# Substitutions in a nanobody against a Spartinivicinus dehydrogenase

The target was a dehydrogenase from Spartinivicinus, or possibly one domain of it.

Target sequence: MSTTPSLEALFNQLANGIKQASSEVNQETLTNWINRCQELAECFKQGDEAAYQQGQDTVCQLINYWPQLTHLISRDLLWLLGGECLHFMPEEEIAVYQQLEELQASAEAANQSFDWQETKQLLNTQKTNSQVTTNKQFH

Starting nanobody, numbered sequentially along the chain: EVKLVESGGGLVQPGGSLRLSCAASGSVSSIIAMGWYRQTPGKQRDLVADIVKDGSTFYGDSVKGRFTISRDNTKNTVYLQMNSLKPEDTAVYYCYGLDKYLRAYWGQGTQVTVSS

Here is the predicted structure of the unmutated complex.
């Protein structure tokens, strides 16, 4: 059983986050961004391959024009969109996601359950512990 | 890591002007946006202005036409020129920076008070 987030769900989550931010400031500009995210969620639900480029463009433009909303953009969304979104991810984070996908594939091949968020948390803890164990005093 | 240091706040009469400065130090090459938020007691921080790496600027609706954000890349410093100040501009003004991995950094805040 897999708990991998879908791009449909992640764009709906982003749209809902922007809606909650806009309820404090009634701005027509944010409505356009909400609509774009909802349209992308529907496109991904339907398997529209053109949605990847549109999703990448939308996320990158949101970062560029509304830096205060970037906390609403999940790291999973950046990874699953790929393309230009990957330049917002350091190499060590990309390596964690690559390992996460390898572990997911192994679990699926073995008909074992897989928890995306739990496994990601464990891999990040392992990376942090390795950095702490590797003393910074080497120069 | 990025460190932000603000200056330039103070007390000013309605219709007056102030110029805020925010100097960035540390890993400054990774910064993709810098800007200003403001906060009054009991309210959330509101965007005042930001400037992104390509020089594009964005302003909150209530300050558009009165405030100007600018950047000196050689000093890693952003400035907020505030003209035609009104009592409702009274707030703590925070500098922020956003790095290329979308981590946010905040200054300590500087008080701006517009009062007769």

All structures and changes in binding were computed predictions, and none was checked by experiment.

## Candidate 1: Y101L + L102I

In the binder's CDR3 loop, Tyr101 lay against target Phe88, Met89 and Pro90 and made a backbone hydrogen bond to target Arg75. Its neighbour Leu102 touched target Ile63 and Phe88.

With both replaced, the candidate was predicted to bind worse than its parent, the starting design. No reliable binding geometry emerged. Leucine may have covered the nonpolar patch less well than a flat ring, or isoleucine's branching may have fitted poorly, but the effects could not be separated.

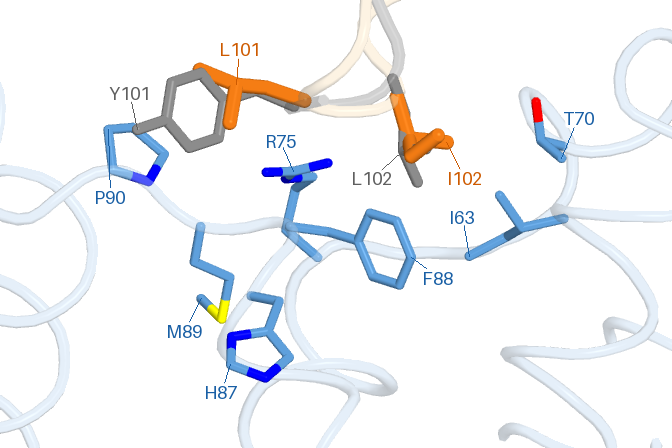
Y101L + L102I near target Ile63, Arg75, Phe88 and Pro90, with old side chains gray, new ones orange and target residues blue. The close-ups each come from a single predicted structure, whose polar contacts are dashed; only those that persist from model to model count as bonds in the text.

## Candidate 2: V52A + Y101H

Binder Val52, in CDR2, had no consistent partner on the target. It became alanine, while histidine replaced the Tyr101 ring that rested on target Phe88, Met89 and Pro90.

This pair was predicted to bind worse, and its placement was uncertain. Histidine is smaller and more polar than tyrosine, which could have weakened the packing, although V52A may also have contributed.

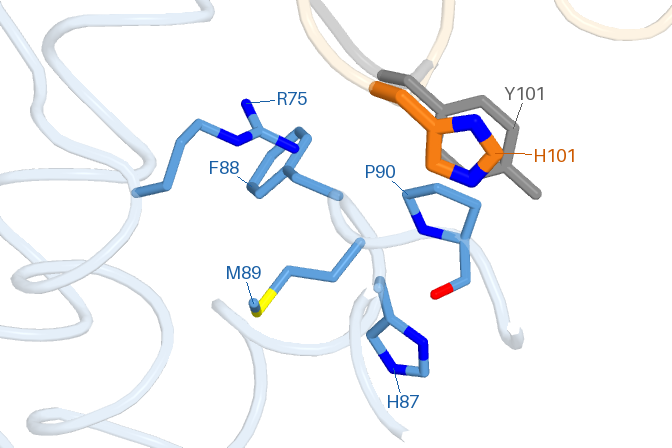
Y101H beside target Arg75, Phe88, Met89 and Pro90.

## Candidate 3: Y101Q

Binder Tyr101 was changed alone, exchanging its ring on target Phe88, Met89 and Pro90 for a flexible amide.

The prediction was for worse binding, with no dependable contacts to inspect. Since glutamine could in principle still make the backbone hydrogen bond, the likely loss was the ring's broad nonpolar face.

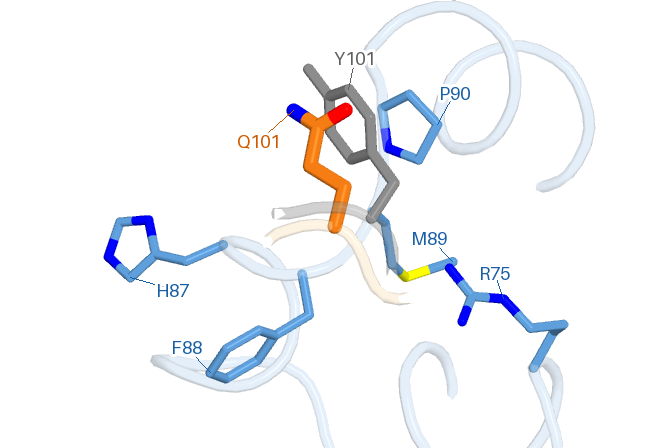
Y101Q with target Arg75 and His87 through Pro90.

## Candidate 4: L98S + L102F

Two CDR3 leucines changed: Leu98, which contacted target Pro67, and Leu102, which sat against target Ile63 and Phe88.

The candidate was predicted to bind worse than the starting design and could not be placed with confidence. Serine offers little surface to a proline ring, and phenylalanine may have crowded its site. Either could explain the result.

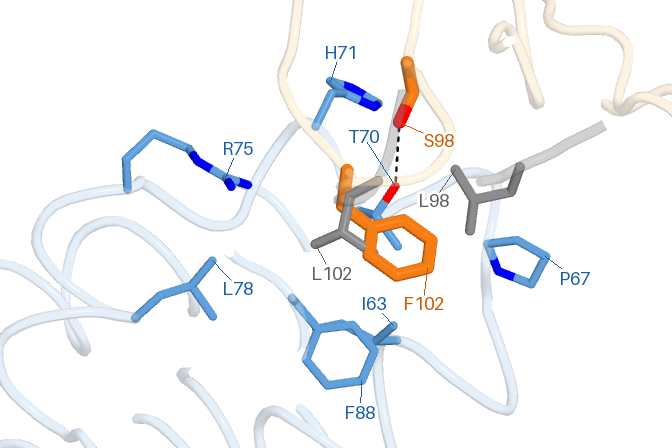
L98S + L102F among target Ile63, Pro67, Thr70 and Phe88.

## Candidate 5: V52N + Y101F

Binder Val52, which lacked a stable contact, became asparagine. Tyr101, lying on target Phe88, Met89 and Pro90, lost only its hydroxyl.

Predicted to bind better, this candidate became the parent. Phe101 kept the packing and the backbone hydrogen bond to target Arg75, while Asn52 gained a hydrogen bond to the backbone of target Asn64. The hydroxyl thus appeared dispensable and the new bond plausibly helped, though neither substitution was tested alone.

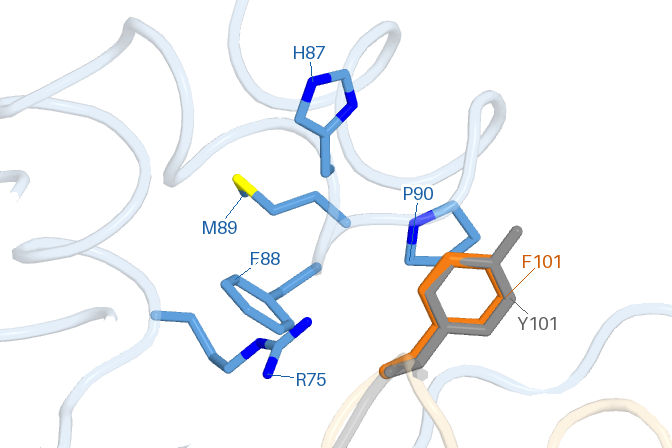
Y101F next to target Arg75, Phe88, Met89 and Pro90.

## Candidate 6: L98F

Binder Leu98, the CDR3 residue touching target Pro67, was enlarged to phenylalanine.

This single substitution was predicted to bind far worse than the parent. No trustworthy complex was obtained, but a rigid ring may have been too bulky for the space beside the proline. Hydrophobicity alone did not seem sufficient here.

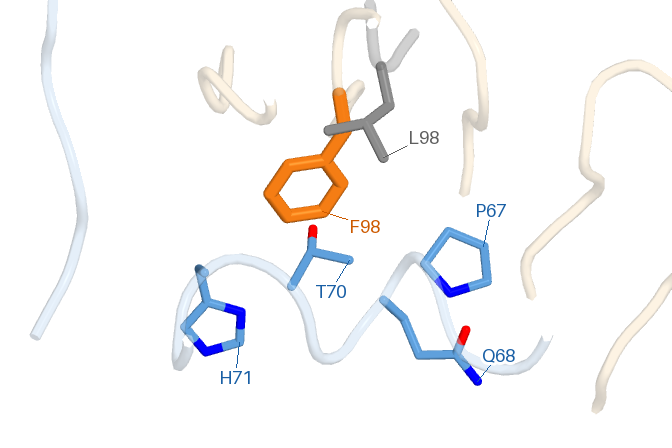
L98F near target Pro67, Gln68, Thr70 and His71.

## Candidate 7: I32L + F101H

Binder Ile32, in CDR1, only grazed target Ile63, whereas Phe101 covered target Phe88, Met89 and Pro90. They became leucine and histidine.

Far worse binding was predicted, and the contacts were unresolved. As in candidate 2, a polar ring may have suited the nonpolar patch poorly, although histidine again arrived with a second substitution.

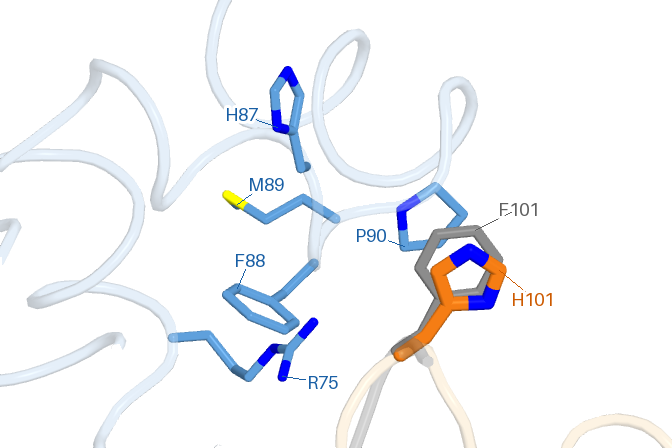
F101H alongside target Arg75, Phe88, Met89 and Pro90.

## Candidate 8: D50S + K100E

Binder Asp50, in CDR2, lightly touched target Pro67 and Gln68, and Lys100, in CDR3, brushed target His87 and Phe88. The first charge was removed and the second reversed.

The pair was predicted to bind worse and gave no well-defined complex. The parent's faint contacts did not explain the loss.

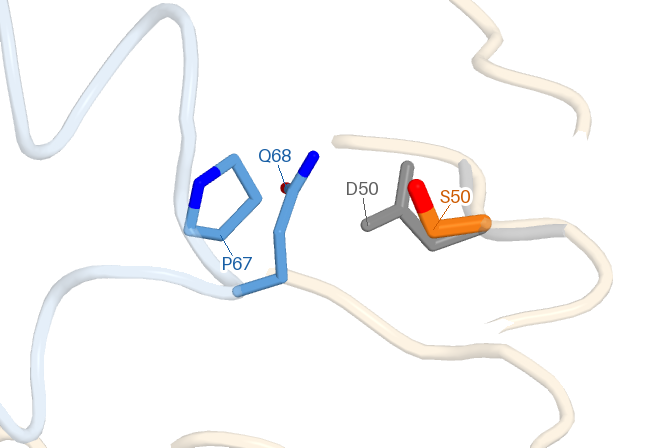
D50S, overlaid on the earlier design's pose, beside target Pro67 and Gln68.

## Candidate 9: F58M

Binder Phe58, in CDR2, had touched target Tyr65 in the starting design but lay against target Trp66 in the parent. Methionine replaced it.

The candidate was predicted to bind worse, with an uncertain position on the target. Methionine may have given up the ring's packing without offering a strong polar interaction in return.

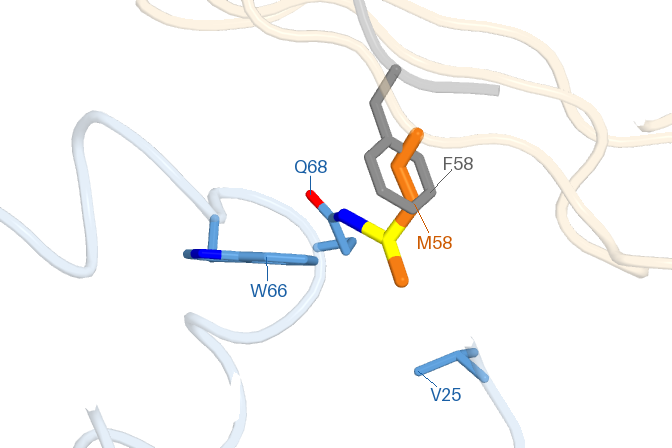
F58M with target Val25, Trp66 and Gln68.

## Candidate 10: L98T + F101K

In CDR3, threonine replaced Leu98 at target Pro67, and lysine replaced Phe101 at target Phe88, Met89 and Pro90.

Binding was predicted to be far worse, and no arrangement was convincing. Both substitutions reduced hydrophobic surface, and lysine's charge would be costly to bury, so both may have contributed.

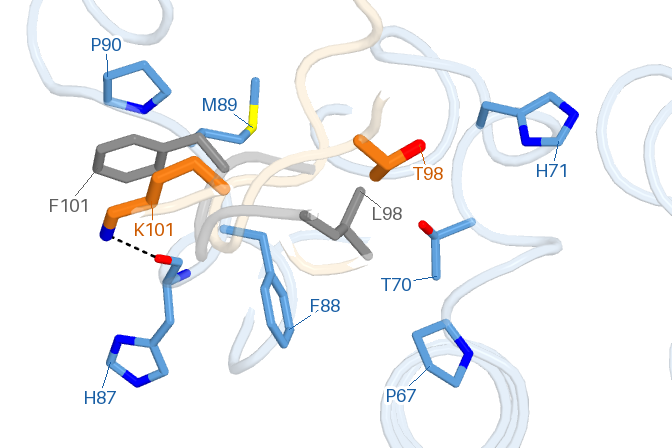
L98T + F101K near target Pro67, Thr70, Phe88 and Pro90.

## Candidate 11: F58N

Binder Phe58, resting on target Trp66, was exchanged for the smaller, polar asparagine.

This candidate was predicted to bind better and was carried forward as the parent. Asn58 made only glancing contact with target Tyr65, Trp66, Pro67 and Gln68, which did not account for the gain. A short amide may have sat more comfortably beside this stretch of backbone than phenylalanine or methionine.

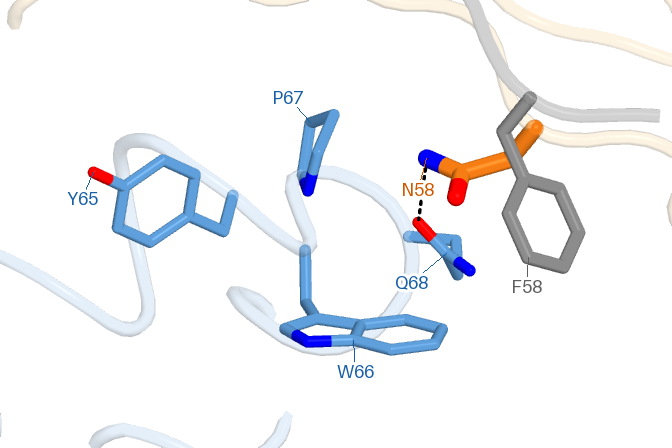
F58N beside target Tyr65 through Gln68.

## Candidate 12: D50E + A104E

Binder Asp50 now rested against target Pro67, while Ala104, in CDR3, had no lasting contact. Both became glutamate.

Compared with the new parent, the pair was predicted to bind far worse. Without a reliable structure, the cause stayed open: it could have been the longer side chain at 50, the added charge and bulk at 104, or their combination.

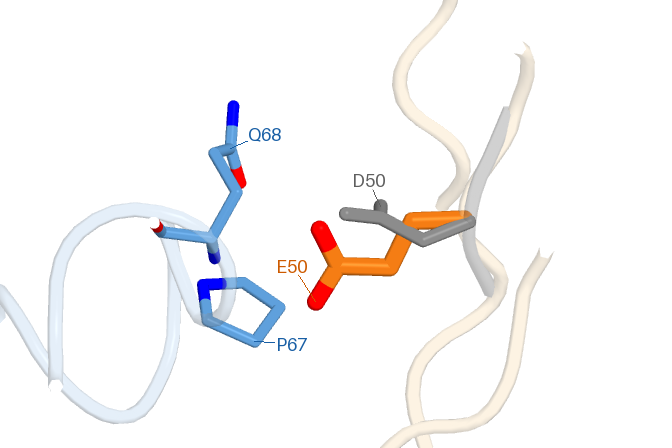
D50E, superimposed on the earlier design's pose, near target Pro67 and Gln68.

## Candidate 13: D50E + S56L

Binder Asp50, against target Pro67, again became glutamate. Ser56, a CDR2 residue with no persistent contact, became leucine.

The candidate was predicted to bind far better and became the parent. Glu50 lay against target Pro67 and Gln68 and hydrogen-bonded to both the backbone and side chain of Gln68. Leu56 met target Tyr65. Glutamate's extra reach and leucine's nonpolar surface probably worked together. The contrast with candidate 12 suggested that A104E had been harmful, that Glu50 needed Leu56, or both.

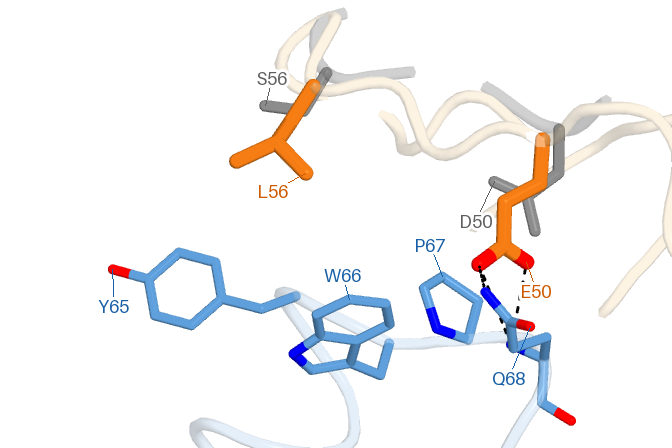
D50E + S56L with target Tyr65, Trp66, Pro67 and Gln68.

## Candidate 14: L56S

Binder Leu56, in contact with target Tyr65, was returned to serine while Glu50 stayed.

The reversion was predicted to bind far worse. Ser56 held no steady contact, and the hydrogen bond from binder Asn52 to target Asn64 also disappeared. This isolated the value of Leu56, whose packing on the tyrosine ring probably steadied neighbouring CDR2 contacts as well.

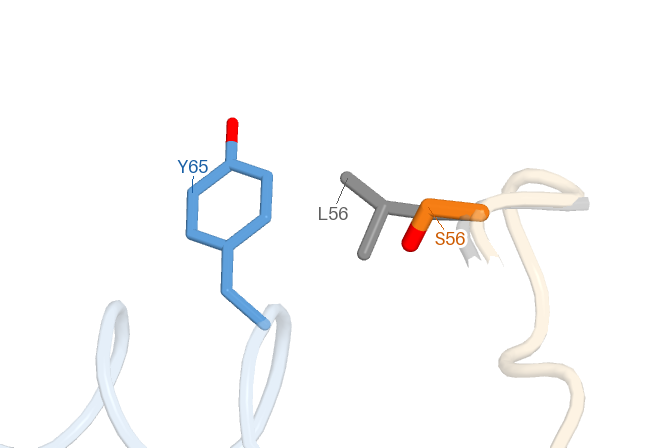
L56S next to target Tyr65.

## Candidate 15: L98F + K100F

Binder Leu98 now touched target Pro67 and Thr70, and Lys100 skimmed target His87 and Phe88. Both became phenylalanine.

The prediction was for far worse binding, with no credible placement. L98F alone had been unfavourable in candidate 6, so crowding at 98 was a plausible cause. The effect of K100F remained unknown.

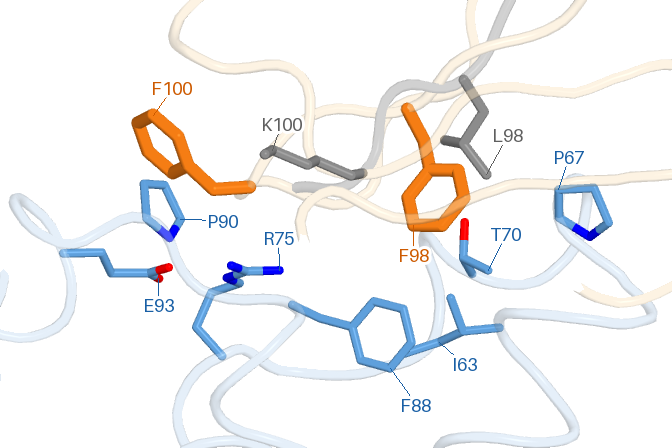
L98F + K100F among target Pro67, Thr70, Phe88 and Pro90.

## Candidate 16: N58Q

In the parent, binder Asn58 hydrogen-bonded to the backbone of target Tyr65 and lay against target Trp66. Glutamine lengthened it by one methylene.

This candidate was predicted to bind far worse. Gln58 kept both local contacts, but binder Glu50 lost a hydrogen bond to target Gln68. Accommodating the longer amide may have shifted CDR2 enough to disturb that bond.

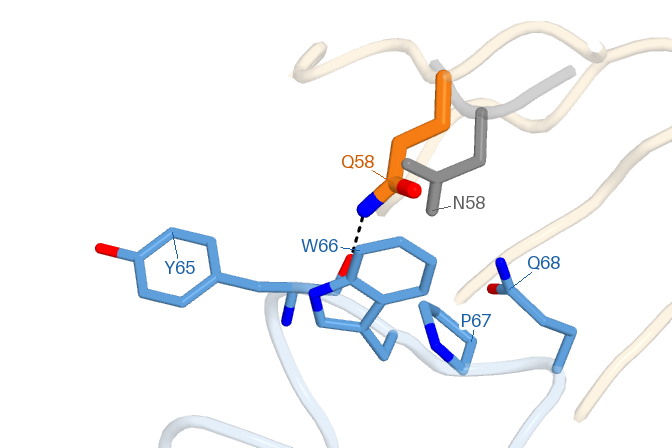
N58Q alongside target Tyr65 through Gln68.

## Candidate 17: L56P

Proline replaced binder Leu56, the CDR2 residue resting on target Tyr65.

Far worse binding than the parent's was predicted. Pro56 still touched Tyr65, but target Gln68 lost a hydrogen bond with binder Glu50 and its packing with the binder's framework Leu47. Proline's constrained backbone and shorter reach may have changed how the nanobody sat on the target.

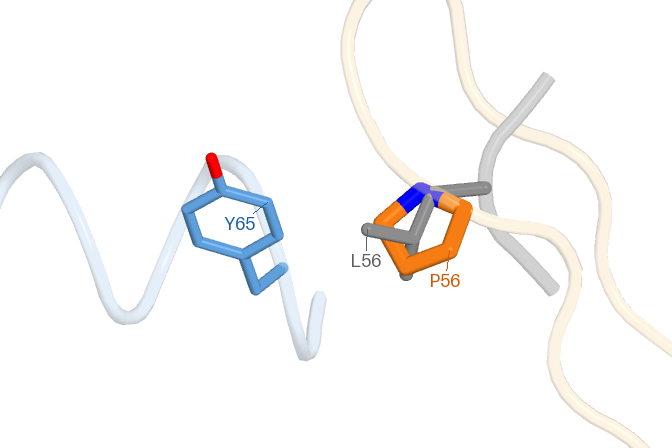
L56P beside target Tyr65.

## The final design: D50E + V52N + S56L + F58N + Y101F

Candidate 13 was the best overall and was predicted to bind far better than the starting design, with a confidently modelled interface.

Final sequence: EVKLVESGGGLVQPGGSLRLSCAASGSVSSIIAMGWYRQTPGKQRDLVAEINKDGLTNYGDSVKGRFTISRDNTKNTVYLQMNSLKPEDTAVYYCYGLDKFLRAYWGQGTQVTVSS

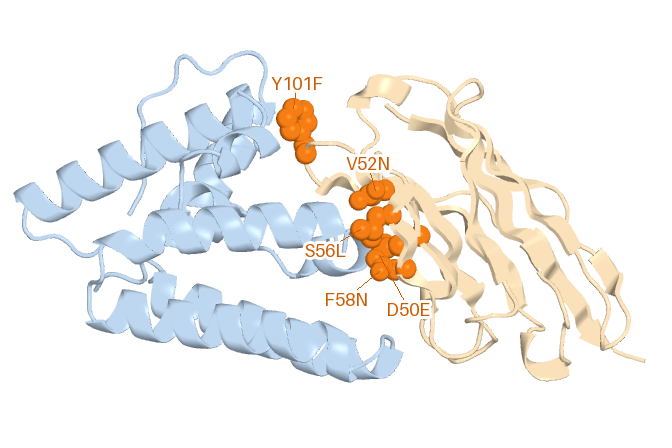
The whole final complex, with the target pale blue, the binder pale orange and side chains that differ from the start as orange spheres.

## What this target wants from a binder

In CDR3, the predictions favoured nonpolar side chains of particular shapes. Position 101 suited a phenylalanine or tyrosine ring on target Phe88, Met89 and Pro90, with a backbone hydrogen bond to target Arg75. Leucine was favoured at 98, against target Pro67 and Thr70. It also persisted at 102, against target Ile63, Thr70 and Phe88, although that position was never varied alone.

In CDR2, they favoured a close match to the target stretch from Asn64 to Gln68. Binder Glu50 reached Gln68, Asn52 bonded to Asn64, Leu56 covered Tyr65, and Asn58 bonded to the Tyr65 backbone while touching Trp66. Single substitutions gave the firmest support to Leu56 and Asn58. Outside this loop, binder Ala33 and Leu47 added packing on target Pro67 and Gln68, respectively.

The predictions argued against glutamine at 101 and, less directly, histidine, lysine or leucine there. They also disfavoured phenylalanine and possibly small polar residues at 98, methionine or glutamine at 58, and serine or proline at 56. At 56 and 58, keeping the local contact was not enough: the favoured side chains also preserved the hydrogen bonds of their neighbours.